A binder for this site on a DUF2087 domain-containing protein from Deinococcus had to cope with a surface that mixed acidic and oily groups. Glutamates, which are costly to shield from water unless given polar partners, lay among leucine, alanine, proline and aromatic side chains on helices and neighbouring loops.

Target sequence: MSLTSLVQGSADVPFVEDPYEQRVLRAFLRGGKLLQIPAQRKKRDVVLRFLAGLFEPERRYPEAEVNALLGEYHPDFFTLRRELVGAGLLEREQGEYWRPEPTETPSRL

Starting nanobody (VHH): QVQLVESGGGLVQAGGTLKLSCAASGSISSFQAMAWYRQAPGKQRELVASIFRLGGTYYADSVKGRFTISKDNAENTLYLRMNSLKPEDTAVYYCKAWEVRGSYFYDYWGQGTQVTVSS

The two are predicted to dock like this:
């Protein structure tokens, strides 16, 4: 998040540098809340990355706290939480959630 | 850099009420979250309650229904109202705040205020 997003962003939509991502966030965020969970995967990934950035790195969250954080953005926090885990943006173990450490990606094929 | 200072701790009898305050040296309106933690002697620090930027809250099971977290953005102050206090609530209580600015993460901790609940 750049200094420009702090000055030029509205209360509803943060500024991001990638023009496509900016359009997605403008389309789906209103009043700091998510209007709907995007059906298209490409747009949903943009929203999920934004939501993941709201979590403290190197901290474990109890599930109920994750629910309260995500619930500020959309009432279906269960779907958001599941999607964040499925996208690898959060990890979970025994009712606790955290942002994964960046890892070196081995050859995918 | 934001400084957090807790106040309002003290000695209270079981069943009593206390209200803790955490005054911030700067604006709290942009913090992603604020929270109260506590640490009893010989125990790990534990989360008591959280409040997020838009007012959503979380409470640990041990305090749910008895404690209320709140904040006042105009006064840059976080509060914890503690009702029906029990001896097991005895601890040092710490204020915490968390914010993101660009790619940087900032967390701020107060130095704590003692709460002692006598039986």
């Amino acid at each position: 998040m750049s200094l420009t997003s702090l000055v030029q962003g509205s209360a509803d939509v943060p500024f991001v540098e990638d023009p496509y991502e900016q359009r997605v966030l403008r389309a789906f965020l209103r009043g700091g809340k998510l209007l709907q969970i995007p059906a298209q995967r490409k747009k949903r990934d943009v929203v999920l990355r934004f939501l993941a950035g709201l979590f403290e790195p190197e901290r474990r969250y109890p599930e109920a706290e994750v629910n309260a954080l995500l619930g500020e953005y959309h009432p279906d926090f269960f779907t958001l939480r599941r999607e964040l885990v499925g996208a690898g943006l959060l990890e979970r173990e025994q009712g606790e959630y955290w942002r994964p450490e960046p890892t070196e990606t081995p050859s995918r094929l | 850099q934001v400084q957090l200072v807790e106040s309002g701790g003290g000695l209270v009898q079981a069943g009593g009420t206390l209200k803790l305050s955490c005054a911030a040296s700067g604006s709290i309106s942009s913090f992603q979250a604020m929270a109260w933690y506590r640490q009893a002697p010989g125990k790990q620090r534990e989360l008591v309650a959280s409040i997020f930027r838009l007012g959503g809250t979380y409470y640990a099971d041990s305090v749910k229904g008895r404690f209320t977290i709140s904040k006042d953005n105009a006064e840059n102050t976080l509060y914890l109202r503690m009702n029906s206090l029990k001896p097991e609530d005895t601890a040092v209580y710490y204020c915490k705040a968390w914010e993101v600015r660009g790619s940087y993460f900032y967390d701020y901790w107060g130095q704590g205020t003692q709460v002692t609940v006598s039986s």

Residues are numbered sequentially along each chain, not by an antibody scheme. Every structure, and every gain, loss or lack of change described here, was computed rather than measured.

The starting design met the target mainly through two loops. Its CDR2 lay against the target helix bearing Glu65 and Glu72, while its CDR3 covered the target's Phe55, Glu56 and Pro57. Each variant was built on the current lead, initially this design, and compared with it.

## Variant 1: position 56

Changing glycine 56 to asparagine in the binder's CDR2 was expected to hurt badly. The glycine backbone had hydrogen-bonded to the target's Glu72, but the variant could not be placed reliably on the target. An amide side chain may have been too bulky so close to the helix.

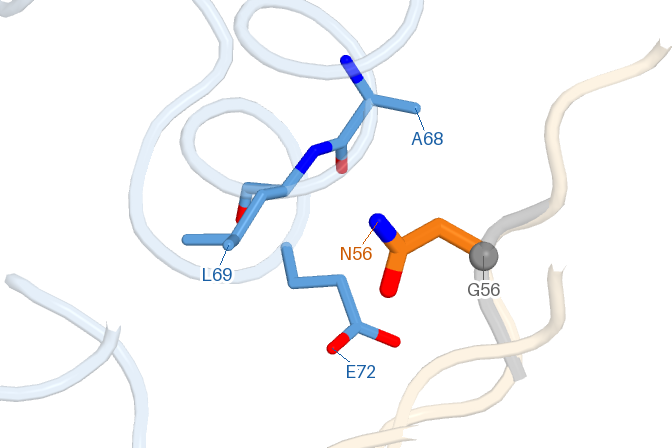
Asparagine 56 laid onto the earlier pose near target Ala68, Leu69 and Glu72, with the old side chain gray, the new one orange and target residues blue. In every panel, a dashed line is a polar contact in that particular model; the text goes by what most predictions agree on, which may be fewer bonds.

## Variant 2: positions 102 and 107

Two CDR3 substitutions, glycine 102 to leucine and aspartate 107 to glycine, were together expected to hurt. The leucine gained a contact with the target's Phe15, and removing the aspartate took a negative charge away from the target's Glu56. Both looked favorable, so the contacts did not explain the result.

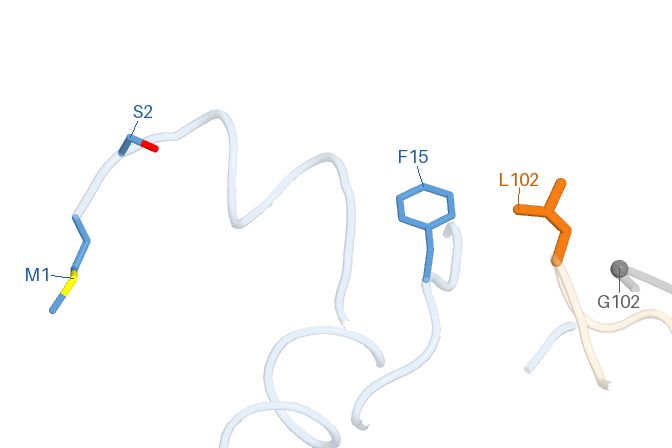
Glycine 102 to leucine, with target Met1, Ser2 and Phe15.

## Variant 3: positions 98 and 102

Pairing tryptophan 98 to valine with glycine 102 to leucine was expected to do great harm. The binder's tryptophan had rested on the target's Phe55 and Glu56, and no dependable binding arrangement emerged for the variant. Valine probably could not cover the same surface, although the leucine may have contributed.

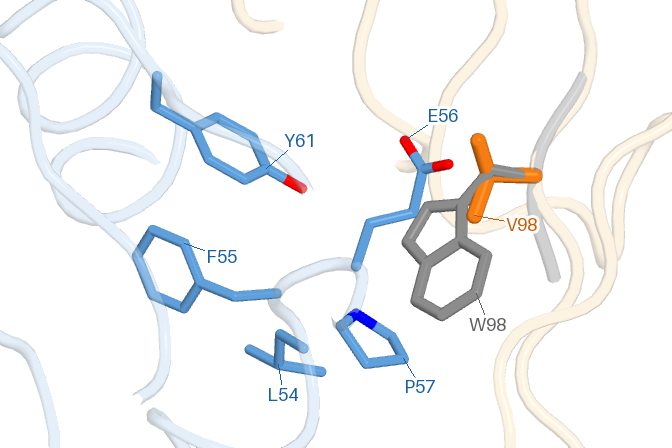
Tryptophan 98 to valine, overlaid on the earlier pose near target Phe55, Glu56 and Pro57.

## Variant 4: positions 56 and 58

In CDR2, glycine 56 to tyrosine and tyrosine 58 to threonine were expected to hurt severely. The binder's Tyr58 had lain across the target's Pro62, Ala64 and Glu65. With that ring gone and another added beside the helix, the binder's position became uncertain. Lost packing, crowding or both could have been responsible.

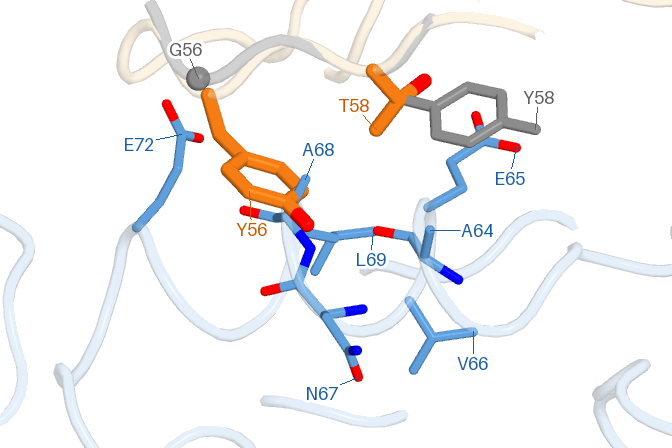
Glycine 56 to tyrosine and tyrosine 58 to threonine, overlaid on the earlier pose near target Ala64, Glu65, Ala68 and Glu72.

## Variant 5: positions 98 and 101

Tryptophan 98 to tyrosine, together with arginine 101 to isoleucine, was expected to help. Like the tryptophan, the tyrosine lay against the target's Glu56, but it traded contact with Phe55 for a hydrogen bond to the backbone of the target's Leu54. Binder position 101 had no lasting contact before or after. A ring with a polar tip was thus a plausible source of the gain, though it was not tested alone. This variant became the current lead.

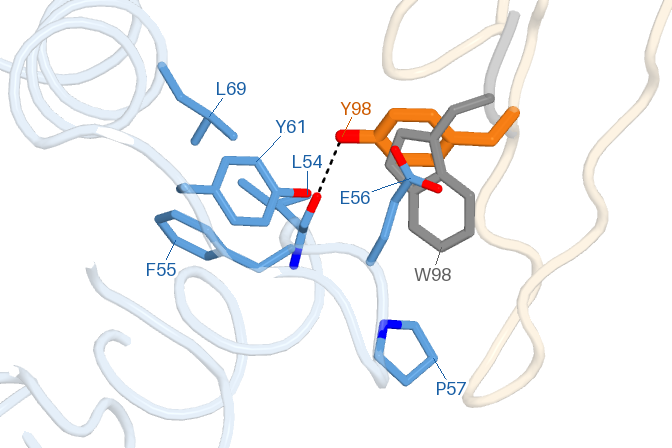
Tryptophan 98 to tyrosine, with target Leu54, Phe55, Glu56 and Pro57.

## Variant 6: position 57

Threonine 57 to valine was expected to make essentially no difference. These similarly shaped CDR2 side chains only grazed the target's Ala68, so exchanging a hydroxyl for a methyl presumably mattered little. The current lead kept its threonine.

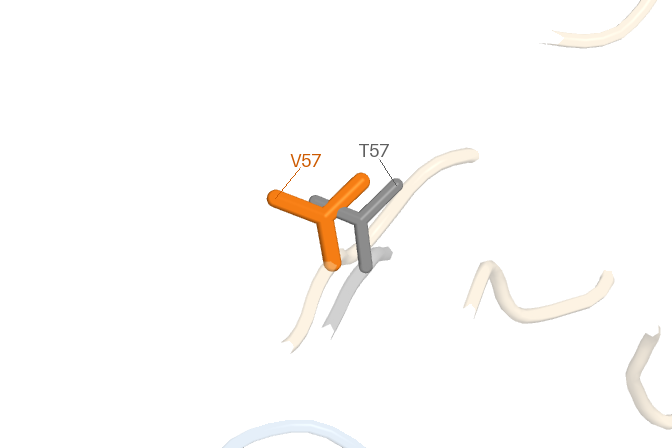
Threonine 57 to valine, with no target residue near enough to be drawn.

## Variant 7: positions 52 and 58

Phenylalanine 52 to proline plus tyrosine 58 to phenylalanine was expected to hurt greatly. The binder's Phe52 had covered the target's Glu65, Ala68, Leu69 and Glu72, and the variant found no convincing placement. Proline removes that aromatic face and constrains the backbone, making it a likelier cause than the lost hydroxyl at 58.

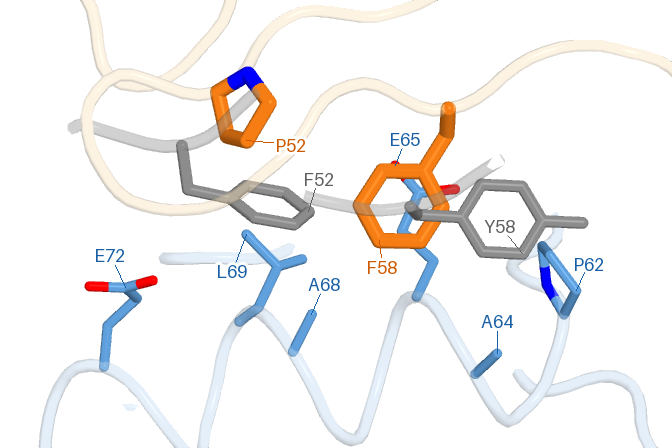
Phenylalanine 52 to proline and tyrosine 58 to phenylalanine, with target Pro62, Glu65, Ala68 and Leu69.

## Variant 8: positions 52 and 98

With phenylalanine 52 to histidine and tyrosine 98 to arginine, the expected damage was large. The model gave no trustworthy complex. Histidine offered a more polar ring to the target's Ala68 and Leu69, while arginine, though opposite in charge to the target's Glu56, lacked the ring that had rested there. Either could have mattered.

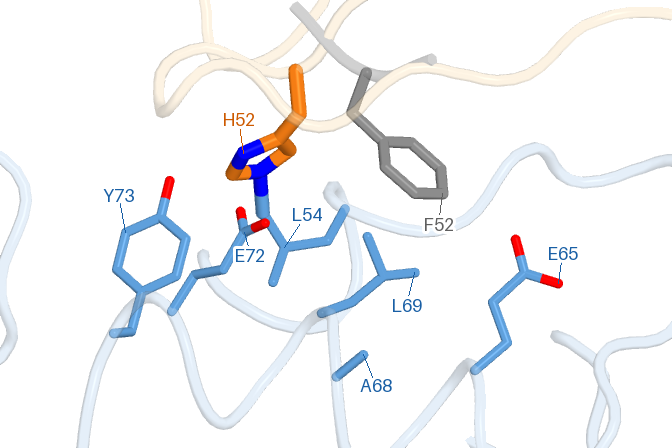
Phenylalanine 52 to histidine, with target Glu65, Ala68, Leu69 and Glu72.

## Variant 9: position 58

On its own, tyrosine 58 to valine was expected to hurt heavily. Valine still touched the target's Ala64 and Glu65 but no longer reached Pro62. Aromatic rings pack well against proline, and this result suggested that the ring's reach mattered more than oiliness alone.

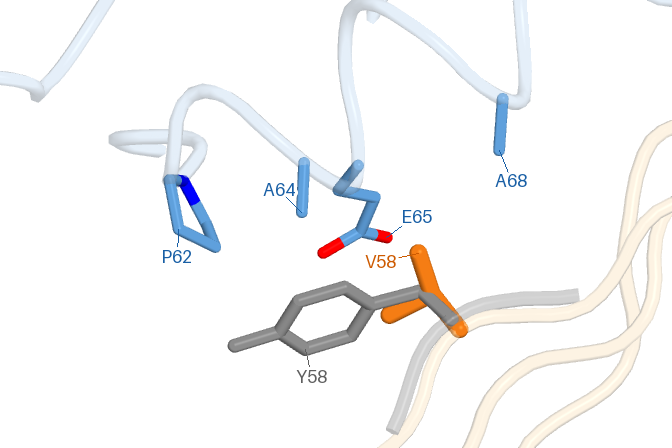
Tyrosine 58 to valine, with target Pro62, Ala64, Glu65 and Ala68.

## Variant 10: positions 52 and 105

Replacing two rings, phenylalanine 52 to valine and phenylalanine 105 to methionine, was expected to hurt badly. In the current lead, the first sat on the target helix and the second on the target's Phe55, Glu56 and Pro57. The variant's placement was unreliable. Valine may have left the helix poorly covered, but the substitutions could not be separated.

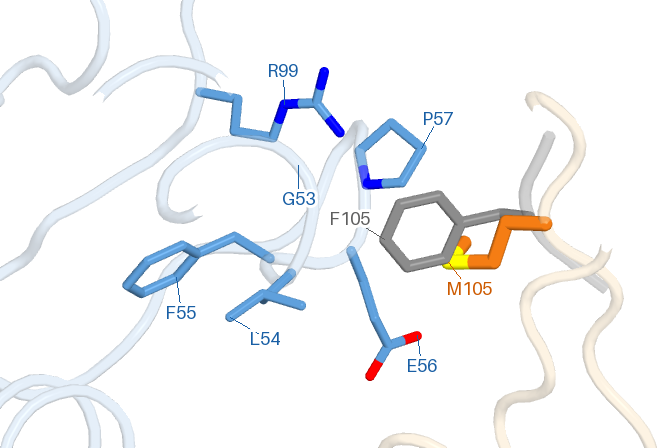
Phenylalanine 105 to methionine, overlaid on the earlier pose near target Phe55, Glu56 and Pro57.

## Variant 11: position 55

Glycine 55 to alanine was expected to do severe harm. This CDR2 glycine had hydrogen-bonded to the target's Glu72 through its backbone, and one added methyl left the complex ill-defined. The turn may have needed backbone angles that only glycine adopts easily, or simply had no room.

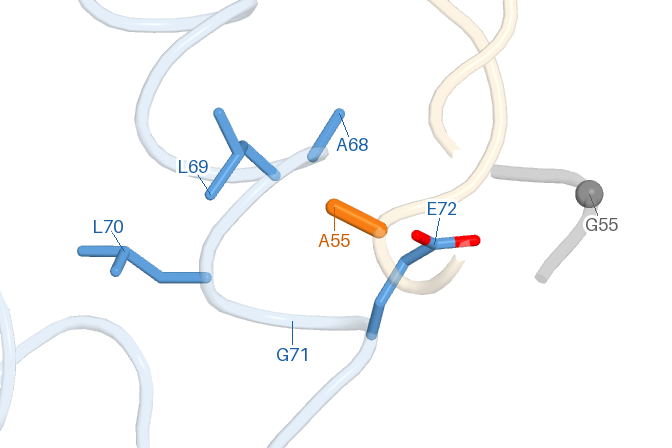
Glycine 55 to alanine, overlaid on the earlier pose near target Ala68, Leu69 and Glu72.

## Variant 12: position 50

Changing serine 50 to phenylalanine was expected to hurt sharply. The binder's serine had hydrogen-bonded to the target's Glu65, and no clear binding mode survived its replacement. Phenylalanine cannot donate such a bond and probably crowded the carboxylate as well.

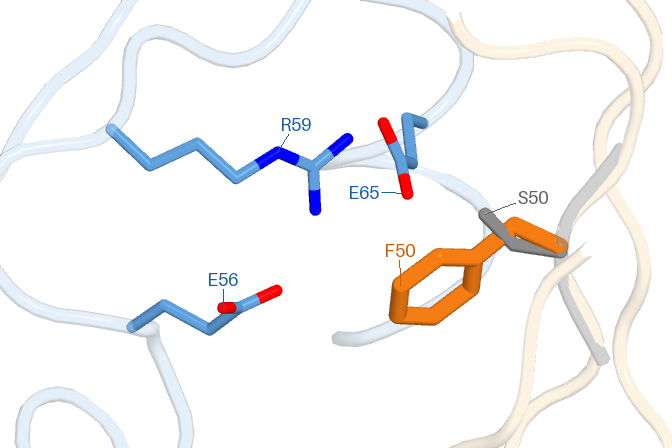
Serine 50 to phenylalanine, overlaid on the earlier pose near target Glu56, Arg59 and Glu65.

## Variant 13: positions 50 and 52

Serine 50 to aspartate, combined with phenylalanine 52 to leucine, was expected to hurt greatly. The binder could not be positioned with any assurance. Aspartate put a negative charge where a hydroxyl had partnered the target's Glu65, and leucine lacked the flat face that had covered the helix. Both were plausible liabilities.

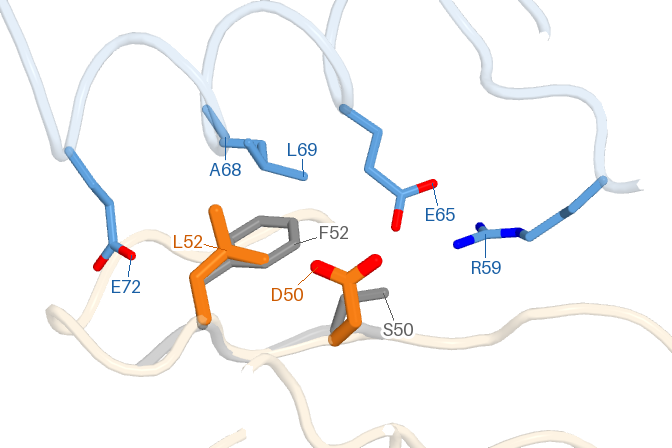
Serine 50 to aspartate and phenylalanine 52 to leucine, overlaid on the earlier pose near target Glu65, Ala68 and Leu69.

## Variant 14: positions 58 and 105

For tyrosine 58 to histidine with phenylalanine 105 to leucine, the expected harm was substantial. The original rings had rested on the target's Pro62 and Pro57, respectively, and the new complex was too uncertain to interpret. The smaller, more polar histidine may have covered Pro62 poorly, though its share was unknown.

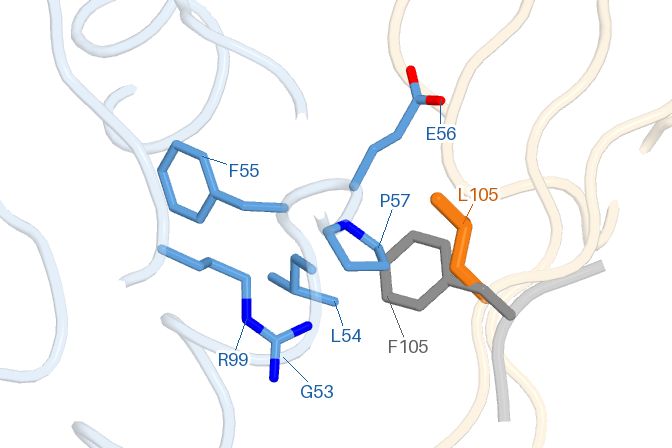
Phenylalanine 105 to leucine, overlaid on the earlier pose near target Phe55, Glu56 and Pro57.

## Variant 15: position 56

Glycine 56 to serine was expected to help. Serine kept the backbone hydrogen bond to the target's Glu72, added one from its side chain, and nestled against Ala68 and Glu72, although the binder's Phe52 lost touch with that glutamate. Given the asparagine and tyrosine variants, this position seemed to have room for only a small donor. The serine was carried into the current lead.

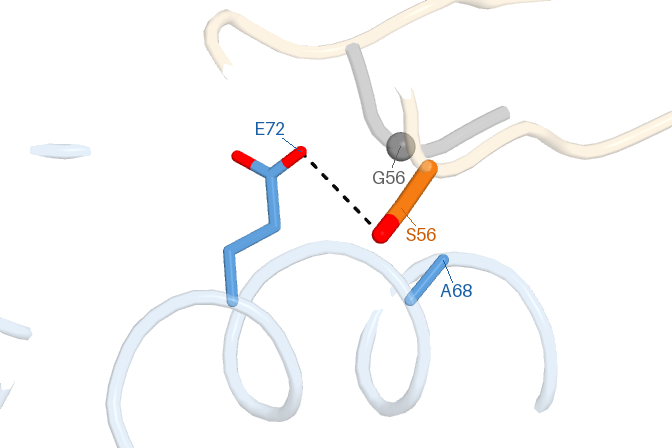
Glycine 56 to serine, with target Ala68 and Glu72.

## Variant 16: positions 105 and 107

Together, phenylalanine 105 to glycine and aspartate 107 to serine were expected to help. Glycine gave up the ring's contacts, while serine only brushed the target's Glu56 and removed the like charge beside it. The binder's Tyr98 now packed against the target's Leu54 and hydrogen-bonded to the backbone of Gly53 and Phe55 instead of Leu54.

Extra room for Tyr98 or relief of repulsion could have explained the gain, although removing the aspartate had not sufficed in variant 2. The ring at 105 was dispensable here, which cast further suspicion on positions 52 and 58 in variants 10 and 14. Both substitutions joined the current lead.

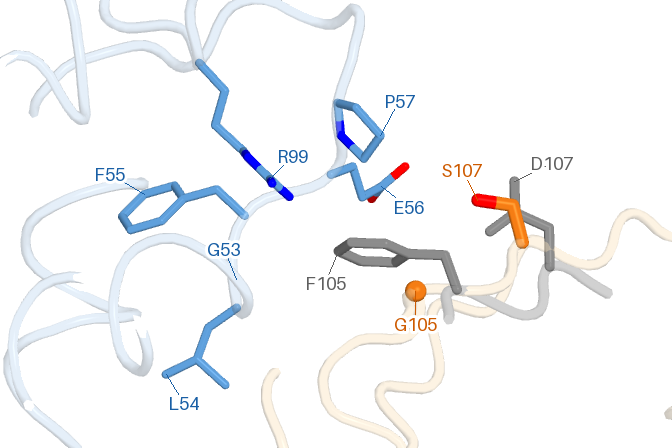
Phenylalanine 105 to glycine and aspartate 107 to serine, with target Phe55, Glu56 and Pro57.

## Variant 17: positions 53 and 58

Arginine 53 to leucine with tyrosine 58 to arginine was expected to hurt severely. The binder's Arg53 had hydrogen-bonded to the target's Tyr73 and Gly32 backbone, and through its own backbone to Glu72. Leucine could not supply those side-chain bonds, and position 58 lost its ring. No credible complex emerged to distinguish the two effects.

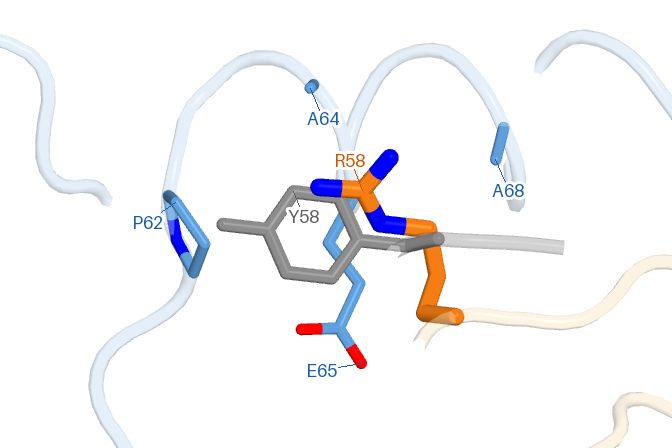
Tyrosine 58 to arginine, with target Pro62, Ala64, Glu65 and Ala68.

## Variant 18: positions 58 and 98

Tyrosine 58 to phenylalanine and tyrosine 98 to asparagine were jointly expected to hurt. Phenylalanine preserved the packing on the target's Pro62, Ala64 and Glu65. Asparagine, however, touched only the target's Glu56, losing the tyrosine's backbone hydrogen bonds and wider packing, and the binder's Val100 came away from the target's Leu54. Position 98 was therefore the likelier cause.

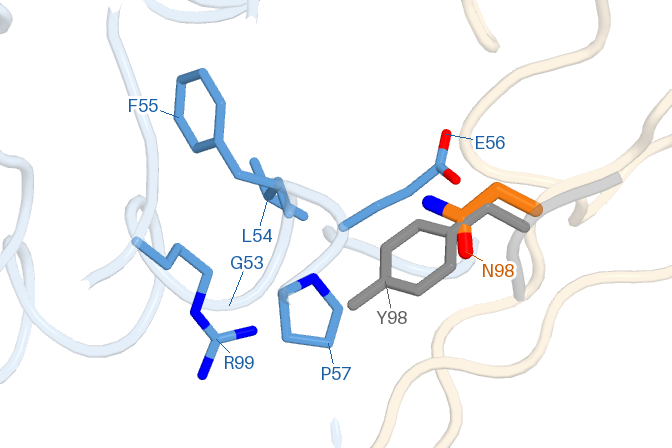
Tyrosine 98 to asparagine, with target Gly53, Leu54, Phe55, Glu56 and Pro57.

## The resulting design

Variant 16 was the best overall, carrying tryptophan 98 to tyrosine, arginine 101 to isoleucine, glycine 56 to serine, phenylalanine 105 to glycine and aspartate 107 to serine. It was predicted to be far better than the starting design, with a confidently modelled interface.

Final sequence: QVQLVESGGGLVQAGGTLKLSCAASGSISSFQAMAWYRQAPGKQRELVASIFRLGSTYYADSVKGRFTISKDNAENTLYLRMNSLKPEDTAVYYCKAYEVIGSYGYSYWGQGTQVTVSS

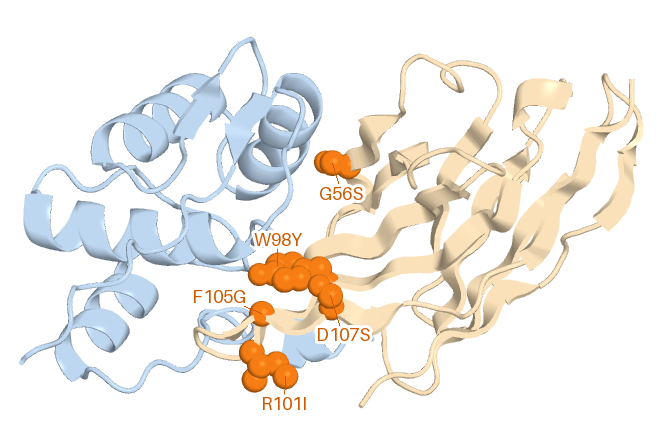
The final complex, with the target pale blue, the binder pale orange and side chains that differ from the start as orange spheres.

## What this target wanted from a binder

Along the target helix, the predictions favored small hydrogen-bond donors beside the glutamates and rings over the nonpolar surface. The binder's Ser50 partnered Glu65, while Ser56 and the backbone of binder residues 53 to 56 surrounded Glu72. The binder's Phe52 covered the target's Ala68 and Leu69, and Tyr58 reached Pro62. Every variant altering position 52 fared badly, though none changed it alone.

In CDR3, the predictions favored Tyr98, able both to pack and to hydrogen-bond along target residues 53 to 57, in combination with small, uncharged residues at binder positions 105 and 107. Supporting contacts, never tested singly, joined binder Lys96 to target Glu56, framework Tyr37 to target Arg59, binder Gln32 and Arg53 to target Tyr73, and binder Val100 to target Leu54.

The predictions argued against replacing the binder's Gly55, adding bulk at 50 or more than a serine at 56, and giving up the rings at 52, 58 or 98. More tentatively, they disfavored acidic side chains facing the target's glutamates.